The site on the alphaproteobacterial quinol monooxygenase YgiN posed a problem of mixed chemistry. Its strands and helices set greasy side chains beside acidic and hydroxyl groups, so a binder had to cover hydrophobic surface without stranding polar atoms away from water. The binder here was a nanobody, numbered sequentially rather than by an antibody scheme.

Target: MSKARLLVELDVIPDQADAFVAMFLSEFVSRSRTEDGCEQYELWRDPANPAKMTIIEVWRDQAALDVHLSQSWFGDWAPKMEAMQATPLVVRALASVED

Starting nanobody: EVQLVESGGGLVQPGGSLRLSCAASGFTSGDLIMSWVRQAPGKGLEWVADINTFYGLTYYVDSVKGRFTISRDNAKKSLYLQMNSLRAEDTAVYYCARSKGPARDNPGSGHRGQGTLVTVSS

A model of the two together, with the target as the first chain:
Amino acid sequence: MSKARLLVELDVIPDQADAFVAMFLSEFVSRSRTEDGCEQYELWRDPANPAKMTIIEVWRDQAALDVHLSQSWFGDWAPKMEAMQATPLVVRALASVED
Amino acid sequence: EVQLVESGGGLVQPGGSLRLSCAASGFTSGDLIMSWVRQAPGKGLEWVADINTFYGLTYYVDSVKGRFTISRDNAKKSLYLQMNSLRAEDTAVYYCARSKGPARDNPGSGHRGQGTLVTVSS
């Protein structure tokens, strides 16, 4: 089964960007990295525009990503994350050319 | 408690289009994966499509790819299936479904509404 690879693009409300990073590390990164099948889960930010960020995700397979997105804690925190966004997030589901 | 009511079915000629709707009463923020499944006369339940409502990721059974589009309107708490280029083999009762995981591995799992009949016939 092929890996699930995502780039999740975010525009955070600028004066909330540091608070977003702290919340995301505490509530999303820490939990996601403990999940079976999580191979990469990081938040990167544009150094020229720190409110523009990307979540980098790699999951062993689609089933692992499905479990991640179905977690009750994810449902609890996703609306709080959304409230800090300036625009809706954009998700790119990608395949490595080496898969 | 979430209740699911499908609508929009009907009689259509091959090549035609229909838009199915599913009203989700009692919607909660935990409804992250929604699906369409269908049952043709005398057949078992077949998975058609899944959507994750936060990421907007969609998945389709191969026989409908390029013809069907699953979507959700979060403001209206509604799930849709836009069906284009319909074929006789698409004739079925269509159900919207909610489950903890996607329906593609287990189309009978979770809650379904009463369904809406789509008949594709010349």

All structures and outcomes were computed, with a prediction of the interface standing in for an assay. Each mutant was made from and compared with the parent, the best design up to that point.

## L32W/L57M/P102K

In the starting nanobody, L32 grazed target L69, F74 and G75, L57 lay against target L6 and V91, and P102 rested on target D66. With L32W/L57M/P102K, it was predicted to bind less strongly. No reliable pose emerged, and the loss could not be assigned to any one replacement.

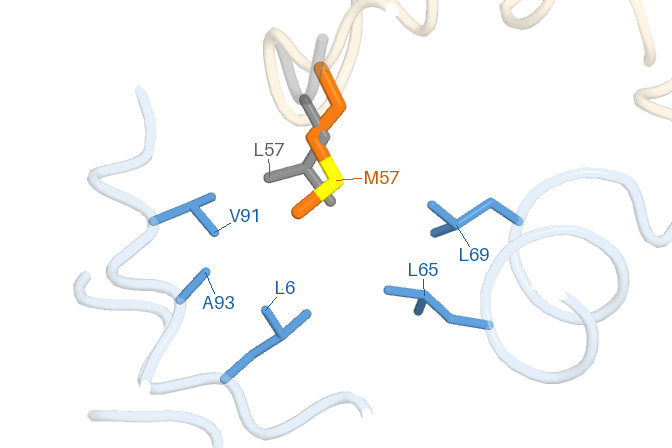
L57M among target L6, L65, L69, V91 and A93, with the old side chain gray, the new one orange and target residues blue. Here and below, any dashes link polar atoms that lie close in one sampled model; a bond that most other predictions lack is treated as absent in the text.

## Y55P

Y55 of CDR2 sat among target L6, V8, L69, F74, L89 and V91 and hydrogen-bonded to target E57. Modeling Y55P suggested severely impaired binding. The complex was left undefined; proline probably emptied this hydrophobic pocket and may also have distorted the loop.

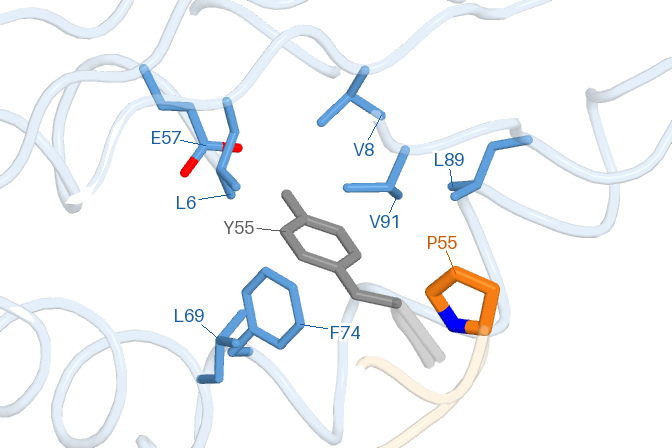
Y55P laid onto the parent's pose, near target L6, V8, E57 and F74.

## Y55M/Y59E/R104N

Y55M/Y59E/R104N replaced the pocket tyrosine together with Y59, which hydrogen-bonded to target Q62, and R104, which formed a salt bridge with target D66. Grafting these onto the parent greatly loosened its predicted grip. The nanobody could not be placed with confidence, perhaps because several polar pairings were disturbed at once.

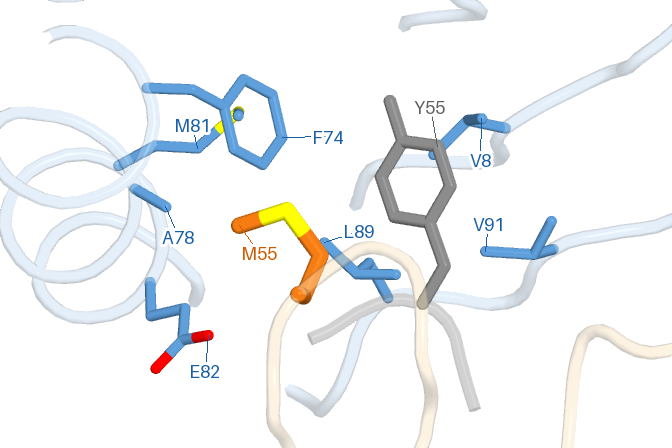
Y55M with target V8, F74, M81, L89 and V91.

## L32K/F54M/G101V

Binder F54 leaned on target F74 and A78, while L32 skimmed the target around G75 and G101 brushed target S70. After L32K/F54M/G101V, the modeled hold was looser than the parent's. Without a trustworthy pose, the new charge, the lost ring and the stiffer backbone all remained possible causes.

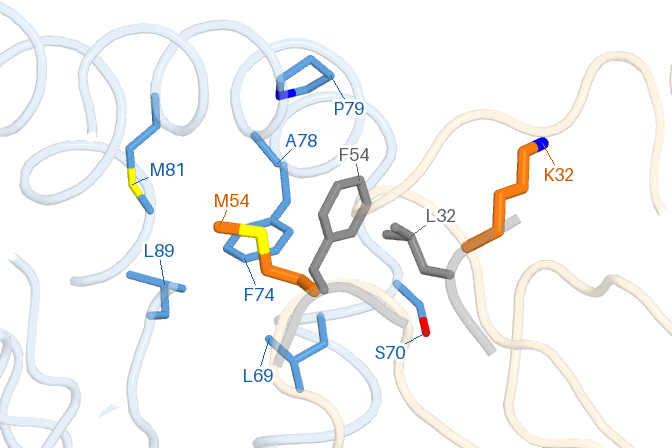
F54M and L32K near target L69, S70, F74 and A78.

## K100A

K100 of CDR3 hydrogen-bonded through its backbone to target S70. Given K100A, the nanobody was expected to bind about as strongly, and the parent was kept. Alanine made the same bond, suggesting that the lysine side chain contributed little.

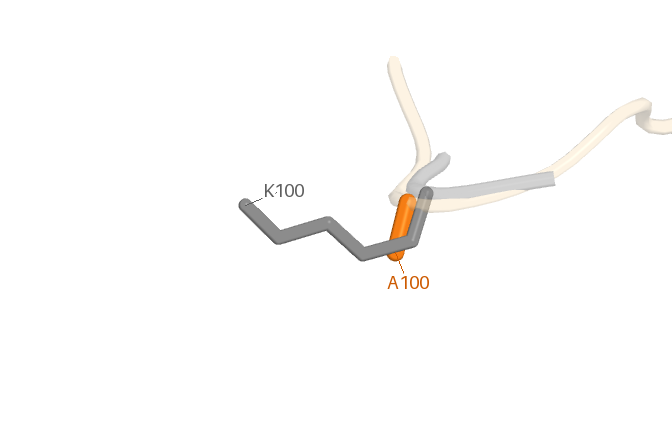
K100A, with no target residue near enough to draw.

## R104N

R104N on its own removed the CDR3 arginine that paired with target D66. In the model, this appeared to impair binding. The new geometry was uncertain, but a short, neutral asparagine cannot form a salt bridge, which probably explained the cost.

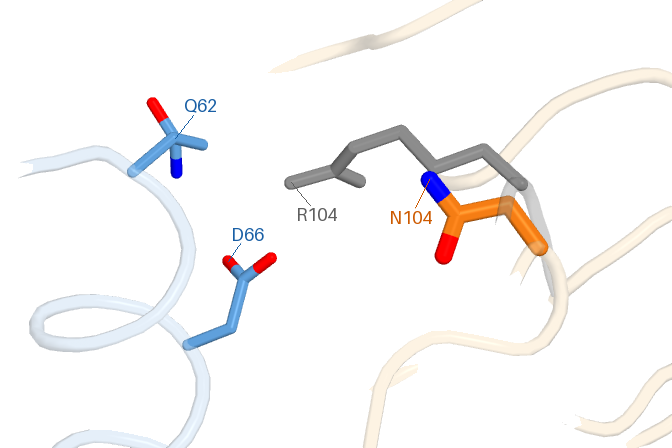
R104N beside target Q62 and D66.

## F54I/K100W/P102Y

Binder F54 had met target F74 and A78, K100 target S70, and P102 target D66. Grafting on F54I/K100W/P102Y left the predicted grip essentially unchanged, and the mutant was not carried forward. It docked differently, however. W100 lodged among target F24, F28, I55, F74, M81 and their neighbors, I54 moved to target A93, and Y102 hydrogen-bonded to target D66. The buried tryptophan may have offered an alternative anchor.

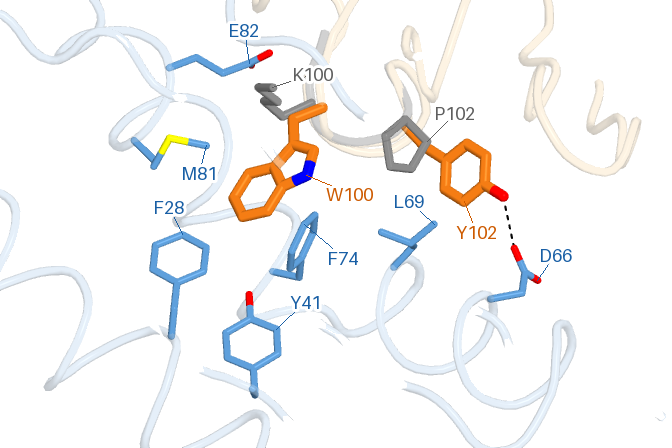
K100W and P102Y, with the old binder laid onto the new pose, near target F28, D66, F74 and M81.

## S29K/T53R/F54V

Binder S29 just reached target G75, T53 had no lasting partner, and F54 covered target F74 and A78. After S29K/T53R/F54V, the nanobody was predicted to hold on more tightly, and this became the parent. V54 kept the same partners, and binder L32 settled onto target G75. K29 only skirted target G75 and D76, while R53 stayed unengaged. A smaller side chain may have allowed closer seating, or added positive charge may have suited the acidic surface; neither effect was isolated.

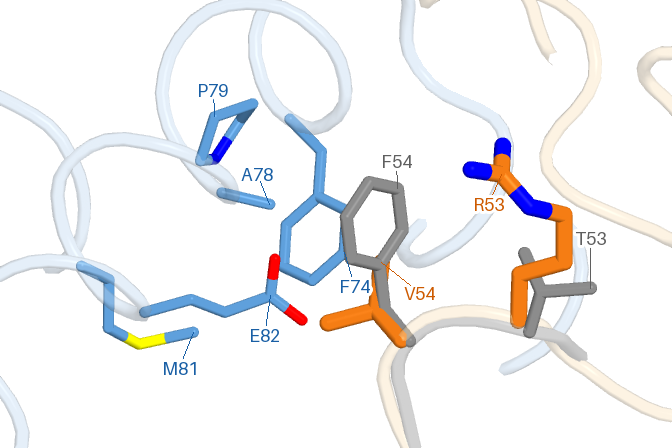
F54V and T53R with target F74, A78, M81 and E82.

## K100W

In the new parent, K100 still made its backbone bond to target S70. With K100W alone, predicted binding was far weaker, and no convincing pose was found. An indole may be too bulky here, its earlier tolerance having come with other replacements and a different docking.

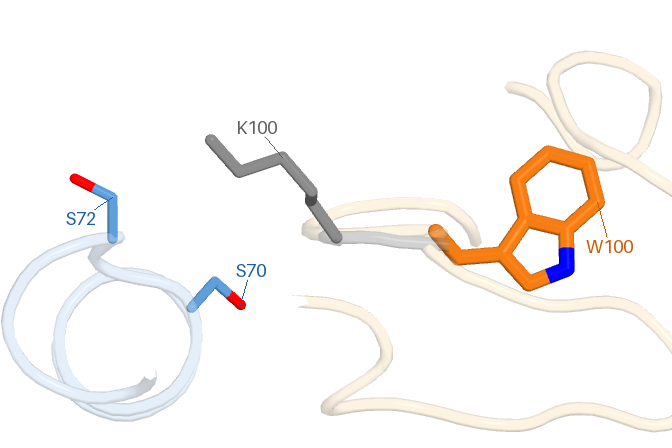
K100W laid onto the parent's pose beside target S70 and S72.

## Y55W

Y55W enlarged the ring that sat between target L6, V8, L69, F74 and V91 and bonded to target E57. As modeled, it sharply impaired binding. The pose was unresolved, but tryptophan probably could reproduce neither tyrosine's fit nor the position of its hydrogen-bond donor.

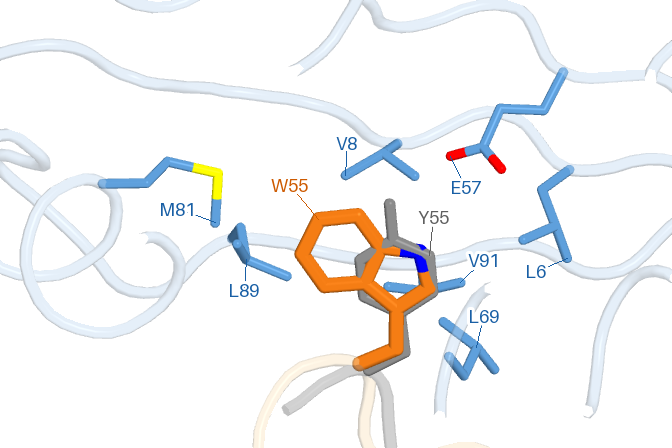
Y55W among target L6, V8, E57, L69 and V91.

## Y55D/Y59H/K100M

Binder Y55 filled the pocket, Y59 engaged target Q62, and the K100 backbone met target S70. Introducing Y55D/Y59H/K100M greatly loosened the computed grip and left no dependable pose. Aspartate in a greasy pocket beside target E57 was the likeliest culprit, though the other replacements could have contributed.

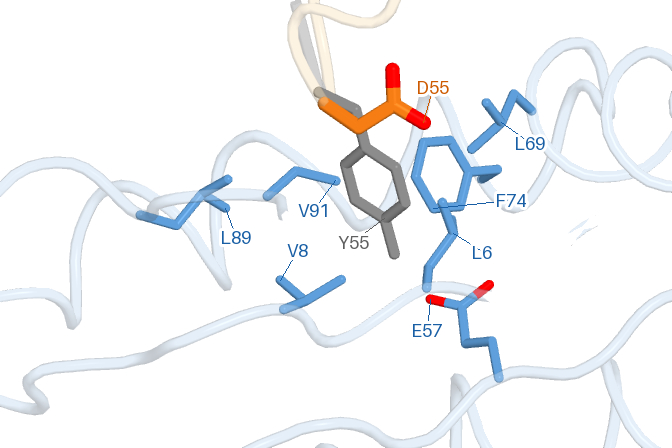
Y55D laid onto the parent's pose, near target V8, E57, L69 and F74.

## V54G/L57Y/K100S

Binder V54 touched target F74 and A78, L57 touched target L6 and V91, and K100 bonded to target S70. After V54G/L57Y/K100S, the predicted hold was far looser. The model settled on no clear arrangement, so lost packing at G54 and crowding by Y57 remained conjectures.

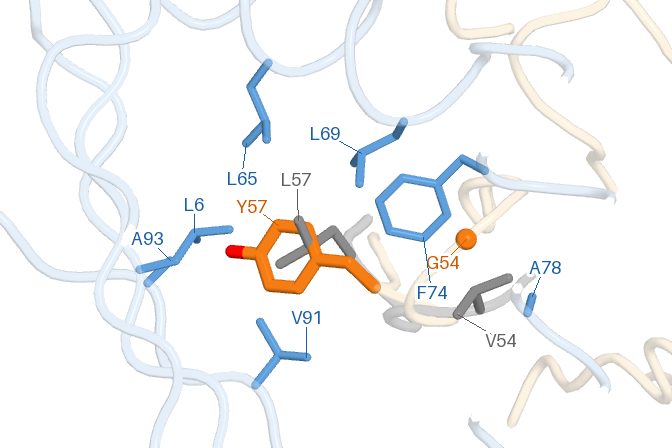
L57Y and V54G with target L6, F74, A78 and V91.

## N52H

N52 of CDR2 rested against target L69. With N52H, the nanobody was predicted to bind much more strongly, and the replacement was kept. Histidine hydrogen-bonded to the backbone of target L69 and packed against both that residue and target F74, while binder Y55 regained target L89. The imidazole apparently suited a spot where backbone lay exposed beside hydrophobic side chains.

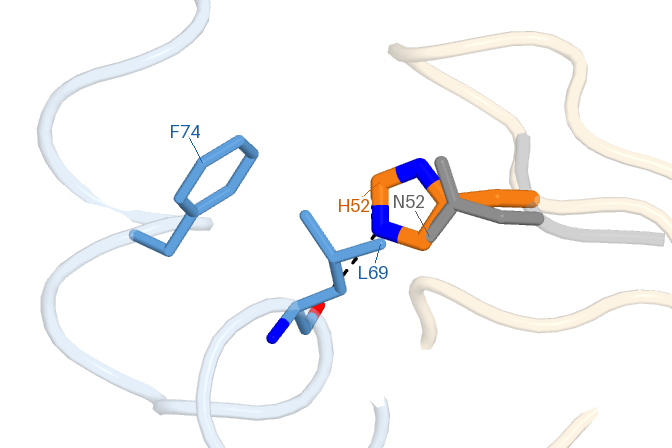
N52H against target L69 and F74.

## V54D

V54D put a carboxylate where valine had covered target F74 and A78. The modeled effect was a severe loss of binding. D54 retained only target A78, and binder L32 also lost touch with target F74. The cost of stripping water from a charge on this nonpolar patch was a likely cause.

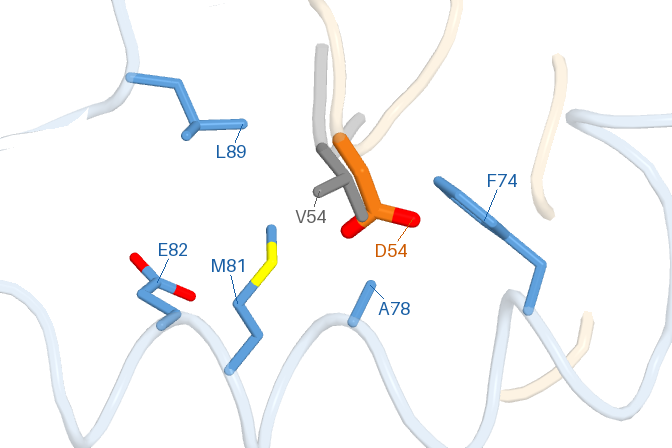
V54D near target F74, A78, M81 and E82.

## Y55F

Y55F removed only the hydroxyl through which the pocket tyrosine bonded to target E57. Placing it in the parent greatly weakened the predicted grip. The ring lost that bond, left target L6 and V8 and met target M81, while binder V54 came away from target F74. The hydroxyl thus seemed both to satisfy the acid and to position the ring.

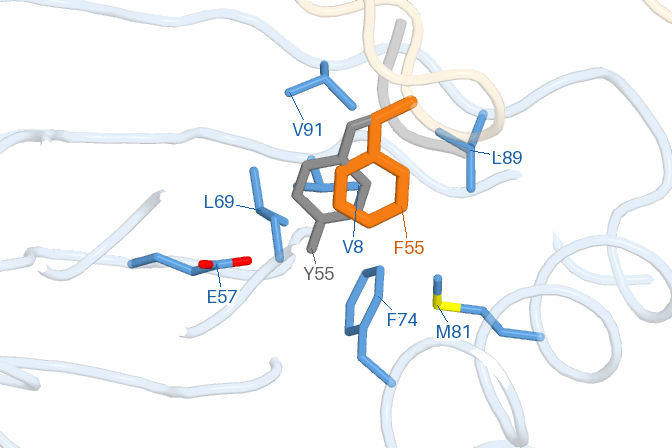
Y55F with target V8, E57, F74 and M81.

## I33W

I33 of CDR1 made only glancing contact with target S70. After I33W, the nanobody held on far more tightly in the prediction, and the mutant became the parent. Tryptophan lay against target L69 and hydrogen-bonded to target S70, probably spanning a gap that isoleucine was too short to fill.

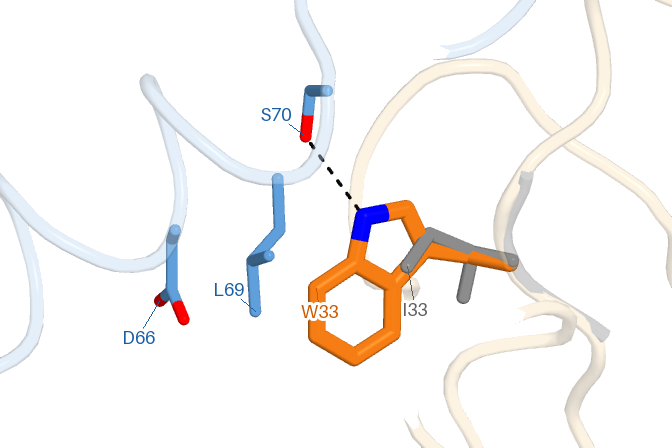
I33W beside target D66, L69 and S70.

## K29S/K100R/D105Y

Binder K29 now had no persistent contact, K100 bonded to target S70, and D105 sat near the like charge of target D66. With K29S/K100R/D105Y, binding was expected to be about as strong, so the parent stood. Y105 packed against and hydrogen-bonded to target D66, R100 kept the backbone bond, and S29 brushed target G75. These contacts did not explain why no gain followed.

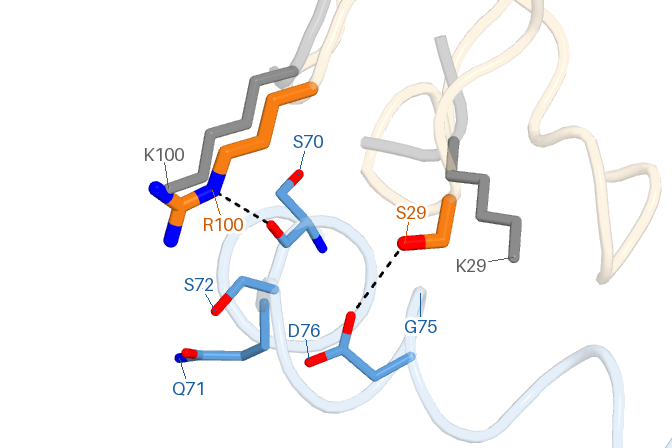
K100R and K29S near target S70, S72, G75 and D76.

## What the target wanted

The best design carried S29K/I33W/N52H/T53R/F54V. Its interface was modeled with confidence, and its predicted binding was far better than that of the starting nanobody.

Final nanobody: EVQLVESGGGLVQPGGSLRLSCAASGFTKGDLWMSWVRQAPGKGLEWVADIHRVYGLTYYVDSVKGRFTISRDNAKKSLYLQMNSLRAEDTAVYYCARSKGPARDNPGSGHRGQGTLVTVSS

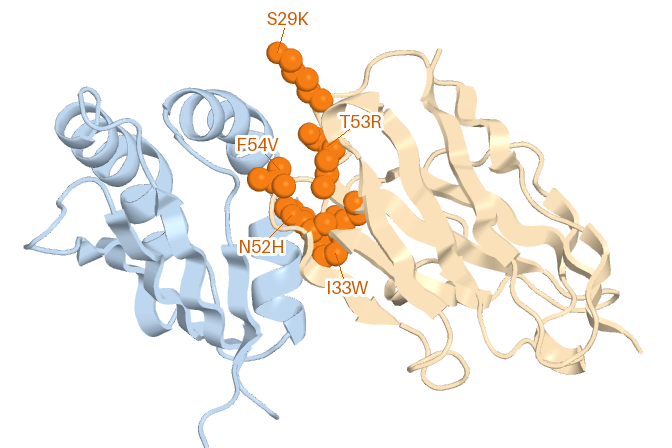
The final complex, with the target pale blue, the binder pale orange and side chains differing from the start as orange spheres.

The predictions favored a tyrosine at binder position 55, its ring in the hydrophobic pocket and its hydroxyl on target E57. Around it they favored rings that both pack and hydrogen-bond, namely binder H52 and W33 along target L69 and S70. They also preferred a nonpolar residue at binder position 54 and an arginine at 104 facing target D66. Binder L57 and Y59 completed the interface, although neither was varied alone.

The predictions disfavored every replacement tried for binder Y55, even other aromatics, as well as an acid at position 54 and loss of the charge at 104. Binder position 100 worked through its backbone and accepted alanine, but tryptophan was best avoided there in this pose.